Client: My target is an LptE family protein from a Saprospiraceae bacterium: MTTYFVDNFQNDAIGAPGDLHQRFTEGLRAKIRNESRLTYNEQNPDIEFSGRIVRFSITPESPQAGNTVALNKFEITVSVDYFNNKDESKNWKSKQFTFFRTFESDKDFISIQDALIDEIFKQLYENVFNEAFTGW

The starting design is an 85-residue minibinder: SQEAVLAVLEVHQRSFEDRMKEFEAAGNDKAKVQELVNSMKGGHTRFQNQINKAKEPSPDILEIIEKFEKRYEEGLALMEERRDQ

Modelled complex:
Amino acid sequence: MTTYFVDNFQNDAIGAPGDLHQRFTEGLRAKIRNESRLTYNEQNPDIEFSGRIVRFSITPESPQAGNTVALNKFEITVSVDYFNNKDESKNWKSKQFTFFRTFESDKDFISIQDALIDEIFKQLYENVFNEAFTGW
Amino acid sequence: SQEAVLAVLEVHQRSFEDRMKEFEAAGNDKAKVQELVNSMKGGHTRFQNQINKAKEPSPDILEIIEKFEKRYEEGLALMEERRDQ
């Protein structure tokens, strides 16, 4: 295994910022570049990733004991296609990765959105990376 | 396996449709159209390499592959034509 490719992820999530899928793509490329020995190769990669953002949602959280401020749950799900061109038994189609953060309902979501996305994406990159590279 | 070939087809067909949507949205943005041409060529090569590993696809799958190849060539030609105008 010497090469990888990350195709541009697409956006299928209603309400997501217009550049969210590009942001995820660039972060996943950086994750693999920085934490593996693989070289980027678009034409003939040993492994390749593609997919789409499929959820970008805020929902109310149930009240919890000792918490006087209502919470919201901000959740992102990414559907990932993975091809291992050296071992097709490792392939996945539309494998979903989800992560979330809670925030106080009196906060302005727009003002904290980028920080929450960064936290969620960091964990999503980790989860995708570990699922693809575990057992190497 | 025939199931593995169908999975490859499904993923690449969806990627093709996404690139065609981006192409239509790009209008006359030549830099974006060139980026899409490069992406289409890379995707085609990766598709061919994955399909060529399949042994004796069924006649039904071969027909799907042939129809997809034709659509792919037509889409790429449209992109190259707009790039070159």
């Amino acid at each position: 295994m010497t090469t990888y490719f990350v195709d541009n992820f697409q956006n299928d999530a209603i309400g997501a910022p217009g550049d969210l899928h590009q942001r995820f793509t660039e972060g996943l490329r950086a994750k693999i570049r920085n934490e593996s020995r693989l070289t980027y190769n678009e034409q003939n990669p040993d492994i390749e990733f593609s997919g789409r953002i499929v959820r970008f949602s805020i929902t109310p959280e149930s009240p919890q004991a000792g918490n006087t401020v209502a919470l919201n749950k901000f959740e992102i799900t990414v559907s990932v296609d993975y091809f291992n061109n050296k071992d097709e038994s490792k392939n996945w189609k539309s494998k979903q990765f989800t992560f979330f953060r809670t925030f106080e309902s009196d906060k302005d979501f727009i003002s904290i959105q980028d920080a929450l996305i960064d936290e969620i994406f960091k964990q999503l990159y980790e989860n995708v990376f570990n699922e693809a590279f575990t057992g190497w | 396996s025939q199931e593995a070939v169908l999975a490859v087809l499904e993923v690449h067909q969806r990627s093709f449709e996404d690139r065609m949507k981006e192409f239509e949205a790009a209008g006359n943005d030549k830099a974006k159209v060139q980026e899409l041409v490069n992406s289409m060529k890379g995707g085609h090569t990766r598709f061919q390499n994955q399909i060529n590993k399949a042994k004796e696809p069924s006649p039904d799958i071969l027909e799907i592959i042939e129809k997809f190849e034709k659509r792919y060539e037509e889409g790429l030609a449209l992109m190259e034509e707009r790039r070159d105008q």

How does it sit?

Consultant: Two helices lie across the target's strands and loops. On helix 1, Val8 and Val11 rest against target Phe83, while Glu10, Asp18 and Arg19 form salt bridges with target Lys93, Arg52 and Asp7, respectively. On helix 2, Arg46 pairs with target Asp7 and Glu48, and Gln50 and Lys53 reach target Asn85. The structures are computed, and every verdict on binding is a prediction from scoring a modeled interface, not a measurement.

Client: The first round swaps in Glu22Lys on helix 1, where the glutamate hydrogen-bonds to target Gln10. What happens?

Consultant: It is predicted to bind better and becomes the template, the design that further swaps build on. Lys22 only grazes target Asn8. Binder Ala7 now meets target Lys93 and binder Arg14 engages target Gln10, although the binder's Asp18 and Arg19 lose their salt bridges. A positive charge may suit this largely acidic surface.

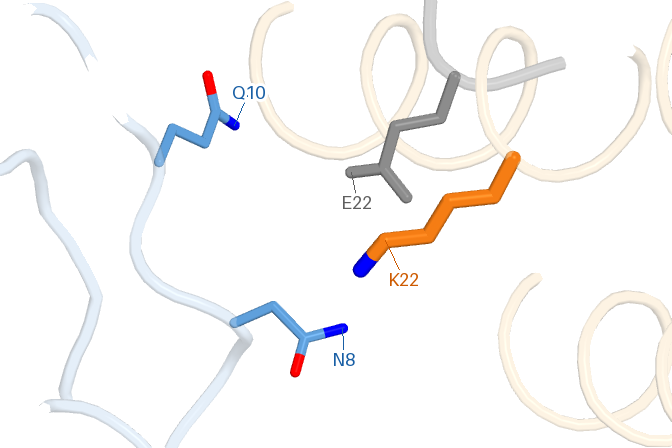
Glu22Lys near target Asn8 and Gln10, with the old side chain gray, the new one orange and target residues blue. Throughout, dashed lines are the polar contacts of just the one model drawn; only those that persist from model to model count as bonds in the text.

Client: What about Ser39Arg on helix 2? The serine lightly touches target Glu42.

Consultant: Predicted binding is far weaker, and the binder has no reliable placement. Arginine looks like a natural partner for glutamate, but it may be too bulky here.

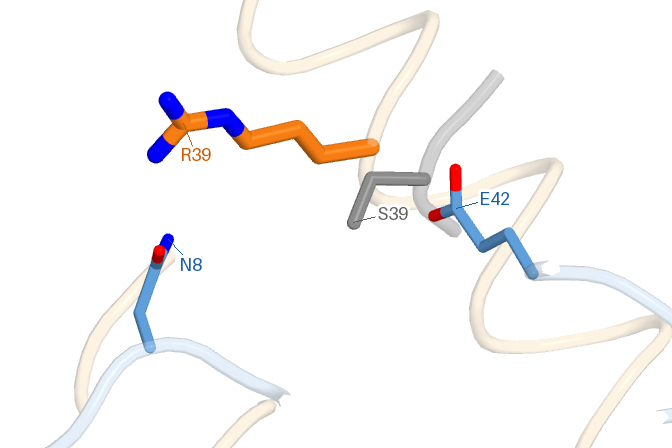
Ser39Arg beside target Asn8 and Glu42.

Client: His12 on helix 1 just brushes target Glu48. How does His12Phe fare?

Consultant: It outperforms the template in silico and is carried forward. Phe12 makes only slight contact with target Glu48 and Phe83, but binder Arg19 regains its bridge to target Asp7, while binder Gln50 loses its hydrogen bond to target Glu48. The benefit may be indirect, with the nonpolar ring helping to seat the helices.

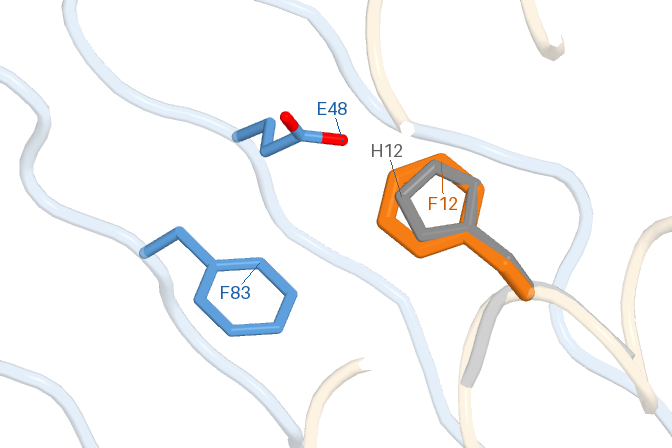
His12Phe with target Glu48 and Phe83.

Client: And Arg19Gln, replacing the helix 1 arginine that bridges to target Asp7?

Consultant: That is predicted to bind far worse. Gln19 keeps no stable contact with the target, probably because a shorter, neutral side chain cannot replace the charge pairing.

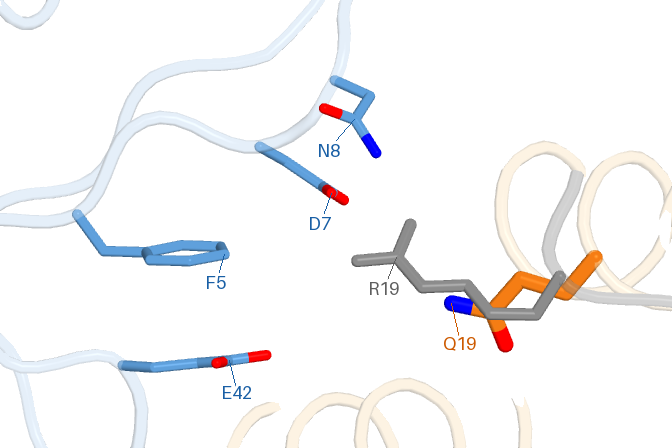
Arg19Gln near target Phe5, Asp7, Asn8 and Glu42.

Client: Gln50 on helix 2 lies against target Phe83 and hydrogen-bonds to target Asn85. What does Gln50Asn do?

Consultant: It is predicted to impair binding greatly. Asn50 hydrogen-bonds to target Glu48 in place of those partners. The amide is the same, but with one methylene fewer it apparently cannot lie along the ring and reach the loop beyond.

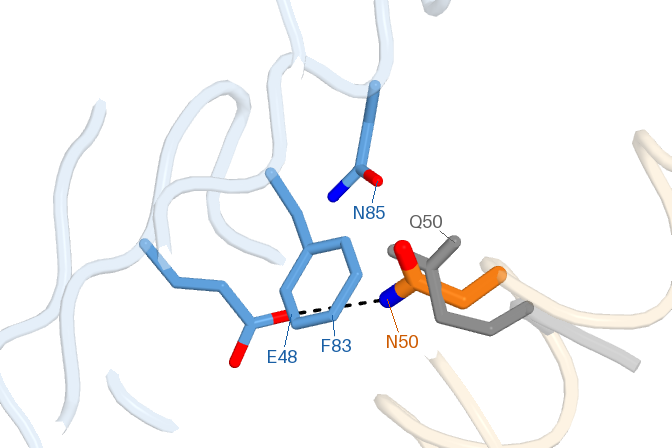
Gln50Asn among target Glu48, Phe83 and Asn85.

Client: Next is Arg14Tyr on helix 1. The arginine leans on target Gln10 and Arg52, despite the latter's like charge, and bridges to target Asp81.

Consultant: The variant is far inferior by the score. Tyr14 merely skims target Gln10 and Arg52. Losing the salt bridge and packing seems to cost more than any relief from repulsion returns.

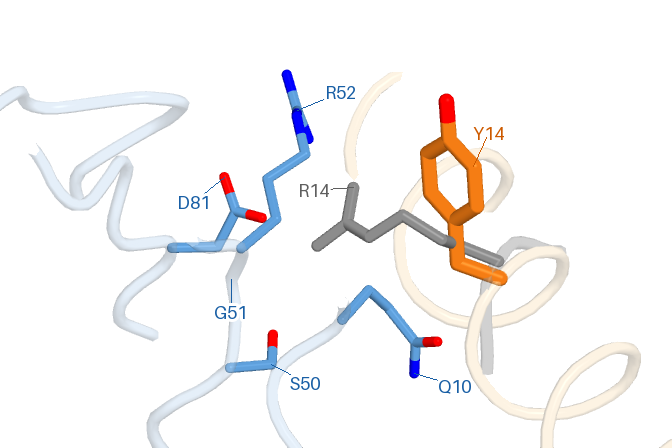
Arg14Tyr with target Gln10, Arg52 and Asp81.

Client: In this template, Glu10 on helix 1 makes only glancing contact with target Lys93. What of Glu10Leu?

Consultant: Predicted binding is much weaker. Leu10 finds no lasting partner, and binder Arg14 loses its packing on target Gln10 and its bridge to target Asp81. The glutamate's own contact hardly explains this, but it may help position Arg14, one helical turn away.

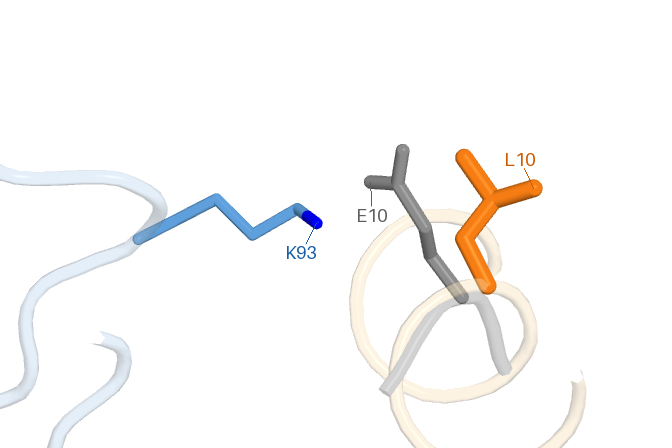
Glu10Leu beside target Lys93.

Client: Binder Gly42, on helix 2, scarcely reaches target Glu42 and Gln43. How does Gly42Lys do?

Consultant: It underperforms badly in silico, with no dependable bound arrangement. The helix probably passes too close to this target loop for a long side chain, even one of complementary charge.

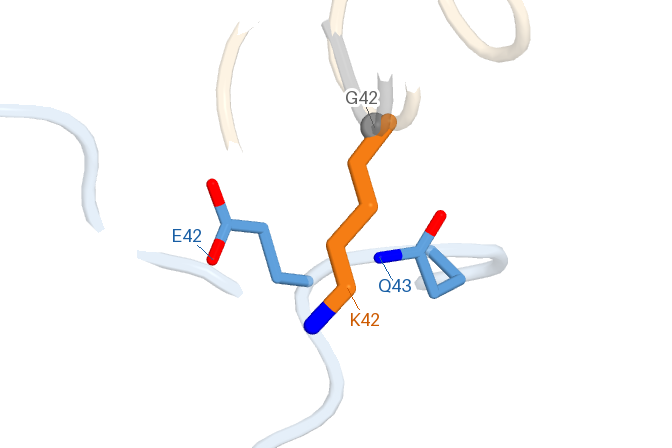
Gly42Lys laid onto the earlier design's pose, near target Glu42 and Gln43.

Client: And Gly42Ala, at that same glycine by target Glu42 and Gln43?

Consultant: It is predicted to bind far better and becomes the template. Ala42 nestles against both residues. Binder Arg14 adds a hydrogen bond to target Ser50 and packing against target Gly51, though binder Asp18 comes near the like charge of target Asp7. A methyl group plausibly fills a gap too small for lysine, and alanine also favors a helix more than glycine does.

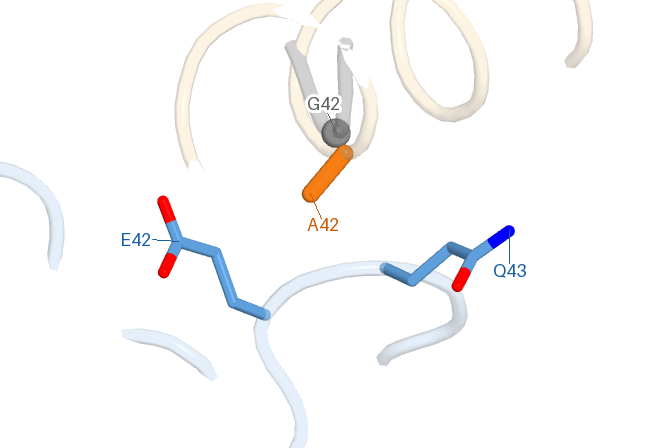
Gly42Ala with target Glu42 and Gln43.

Client: Lys53 on helix 2 now hydrogen-bonds to target Asn85 and forms a salt bridge with target Glu88. What follows from Lys53Tyr?

Consultant: The swap is predicted to impair binding severely. Tyr53 only brushes target Asn85, Lys86 and Glu88, and binder Arg14 loses its newly gained contacts. This edge of the site likely needs a flexible, positive side chain.

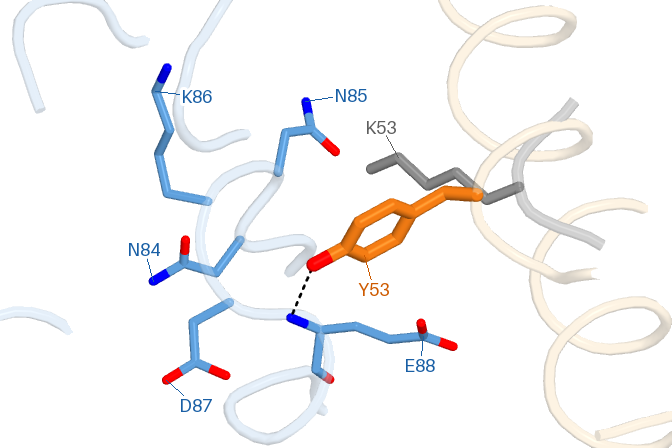
Lys53Tyr near target Asn85, Lys86 and Glu88.

Client: Phe12Trp enlarges the helix 1 ring that grazes target Glu48 and Phe83. Does it matter?

Consultant: Predicted binding is about the same, so the template keeps Phe12. Trp12 has no persistent target contact. Elsewhere gains and losses are mixed: binder Arg46 picks up a bridge to target Asp7, for instance, while binder Lys53 drops its hydrogen bond to target Asn85. Either ring may serve the same indirect role.

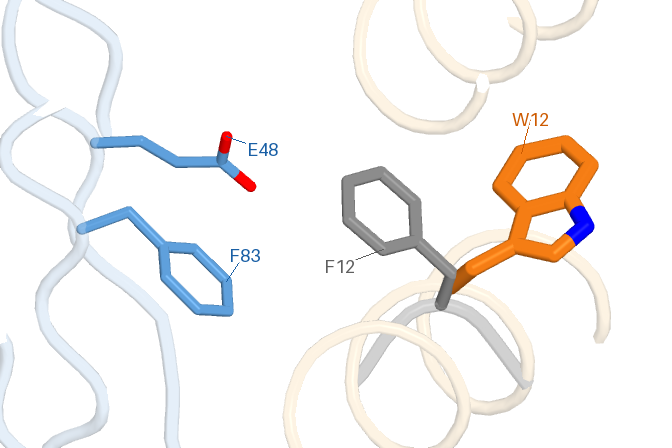
Phe12Trp beside target Glu48 and Phe83.

Client: Binder Arg19 currently bridges to target Asp7 and Glu42. What about Arg19Asp?

Consultant: It is predicted to bind much worse, and its position on the target becomes uncertain. An acid facing these acids is presumably repelled. Together with the glutamine result, this suggests a need for positive charge here.

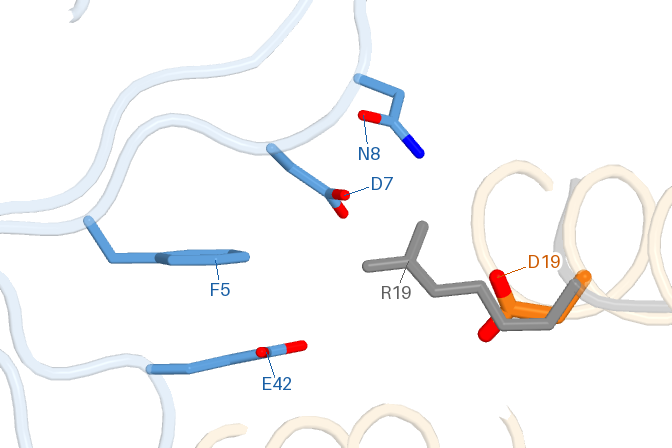
Arg19Asp laid onto the earlier design's pose, near target Asp7 and Glu42.

Client: The next round is Ser15Asn on helix 1, where the serine hydrogen-bonds to target Asp7.

Consultant: That is inferior by the score. Asn15 bonds to target Asp7 and also Gln10, but binder Arg14 loses its hold on target Ser50 and Gly51. The larger side chain may displace its neighbor, so an added hydrogen bond need not be a net gain.

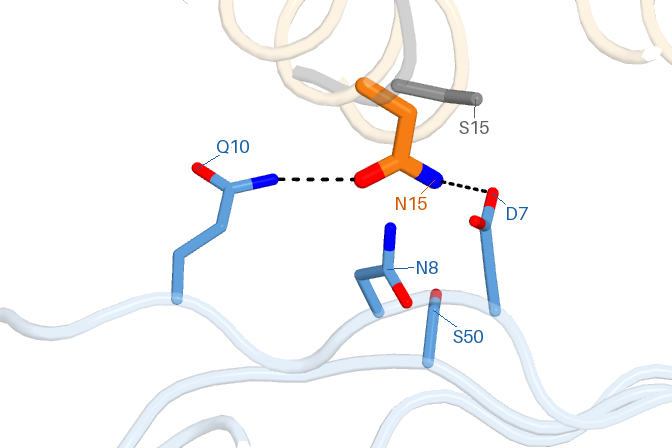
Ser15Asn among target Asp7, Asn8, Gln10 and Ser50.

Client: Arg14Tyr comes up on this template too, where the arginine touches target Ser50 and Gly51 as well as Gln10, Arg52 and Asp81. What is the result?

Consultant: Predicted binding is again far weaker. Tyr14 retains only a faint touch on target Arg52. A rigid, neutral ring seems unable to reproduce arginine's reach and charge in either setting.

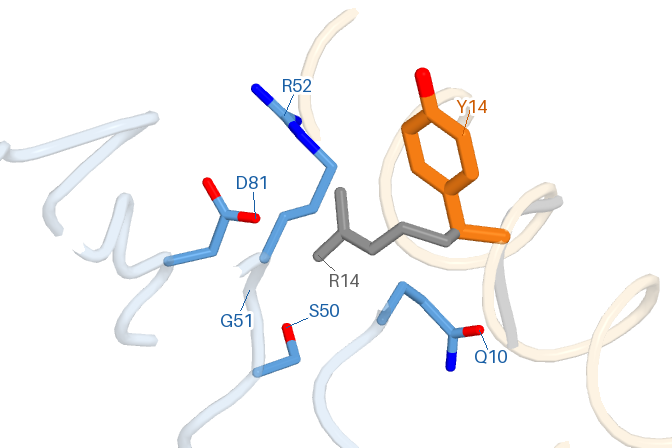
Arg14Tyr with target Gln10, Ser50, Gly51, Arg52 and Asp81.

Client: Arg46 on helix 2 lies against target Phe5, Gln43 and Pro45, bridges to target Glu48 and hydrogen-bonds to the backbone of target Glu42. How does Arg46Gln fare?

Consultant: It underperforms by a wide margin in silico, and no convincing complex emerges. Glutamine can form hydrogen bonds, but probably lacks the length and charge to tie this patch together.

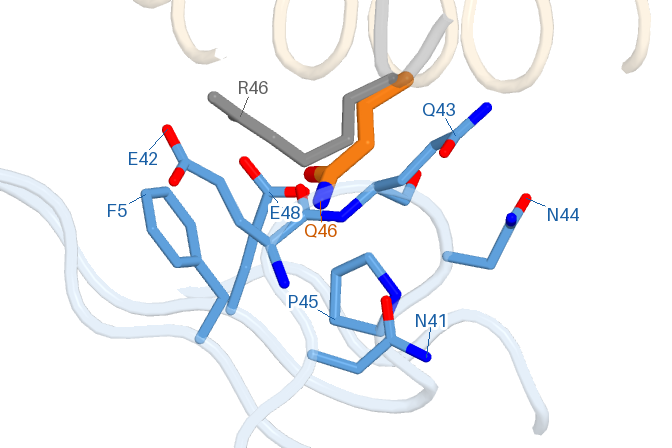
Arg46Gln laid onto the earlier design's pose, near target Phe5, Glu42, Gln43, Pro45 and Glu48.

Client: What about Asn49Ala on helix 2? The asparagine is in marginal contact with target Asn44.

Consultant: It is predicted to bind worse. Ala49 has no consistent target contact, and binder Arg14 slips off target Gly51. A weak polar interaction may be lost, but the contacts do not clearly explain the result.

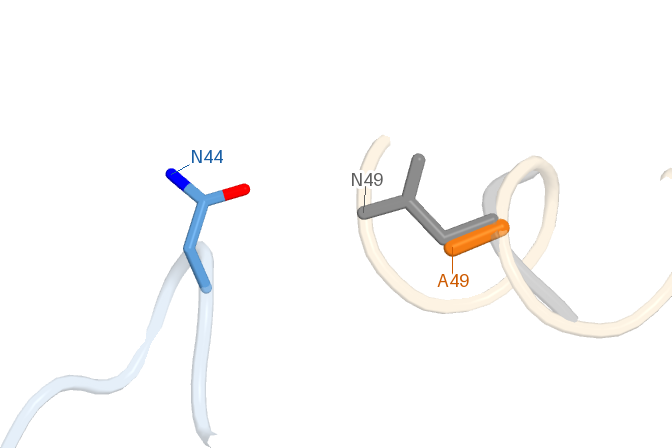
Asn49Ala beside target Asn44.

Client: And Arg46Val, replacing the arginine that spans target Phe5, Glu48 and the loop from Glu42 to Pro45?

Consultant: It is far inferior by the score, with no trustworthy placement. Short, branched valine presumably supplies neither the extended packing nor the salt bridge, much as with glutamine.

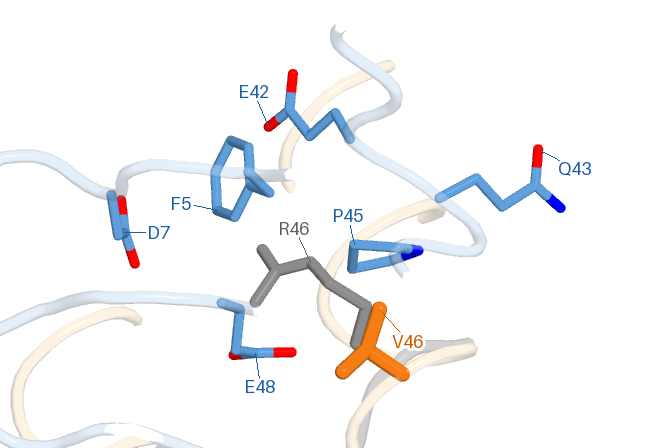
Arg46Val laid onto the earlier design's pose, near target Phe5, Glu42, Pro45 and Glu48.

Client: Which design is best overall?

Consultant: The template carrying Glu22Lys, His12Phe and Gly42Ala, which is predicted to bind far better than the start and has a confidently modeled interface: SQEAVLAVLEVFQRSFEDRMKKFEAAGNDKAKVQELVNSMKAGHTRFQNQINKAKEPSPDILEIIEKFEKRYEEGLALMEERRDQ

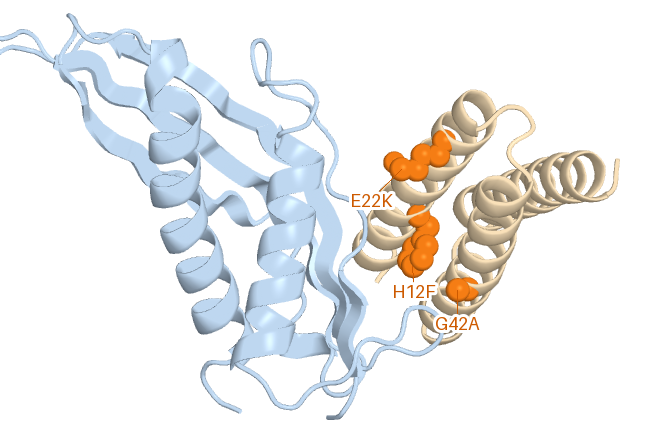
The whole final complex, with the target pale blue, the binder pale orange and side chains that differ from the start as orange spheres.

Client: So what does this target want from a binder?

Consultant: The predictions favor long, positive side chains facing its acids: binder Arg14 at target Asp81, Arg19 at target Asp7 and Glu42, Arg46 at target Glu48, and Lys53 at target Glu88. Binder Gln50 appears to need its full length to reach target Phe83 and Asn85. Binder Val8 and Val11 also cover that phenylalanine, though no swap tests them.

Where the helices seem to run close to the target, the predictions favor small binder residues: alanine at 42 and serine at 15 and 39. Binder positions with little direct contact matter too, with a preference for lysine at 22, phenylalanine or tryptophan at 12, glutamate at 10 and asparagine at 49. They argue against removing or reversing the anchoring charges, and against adding a long side chain at a tight spot merely because an opposite charge lies nearby.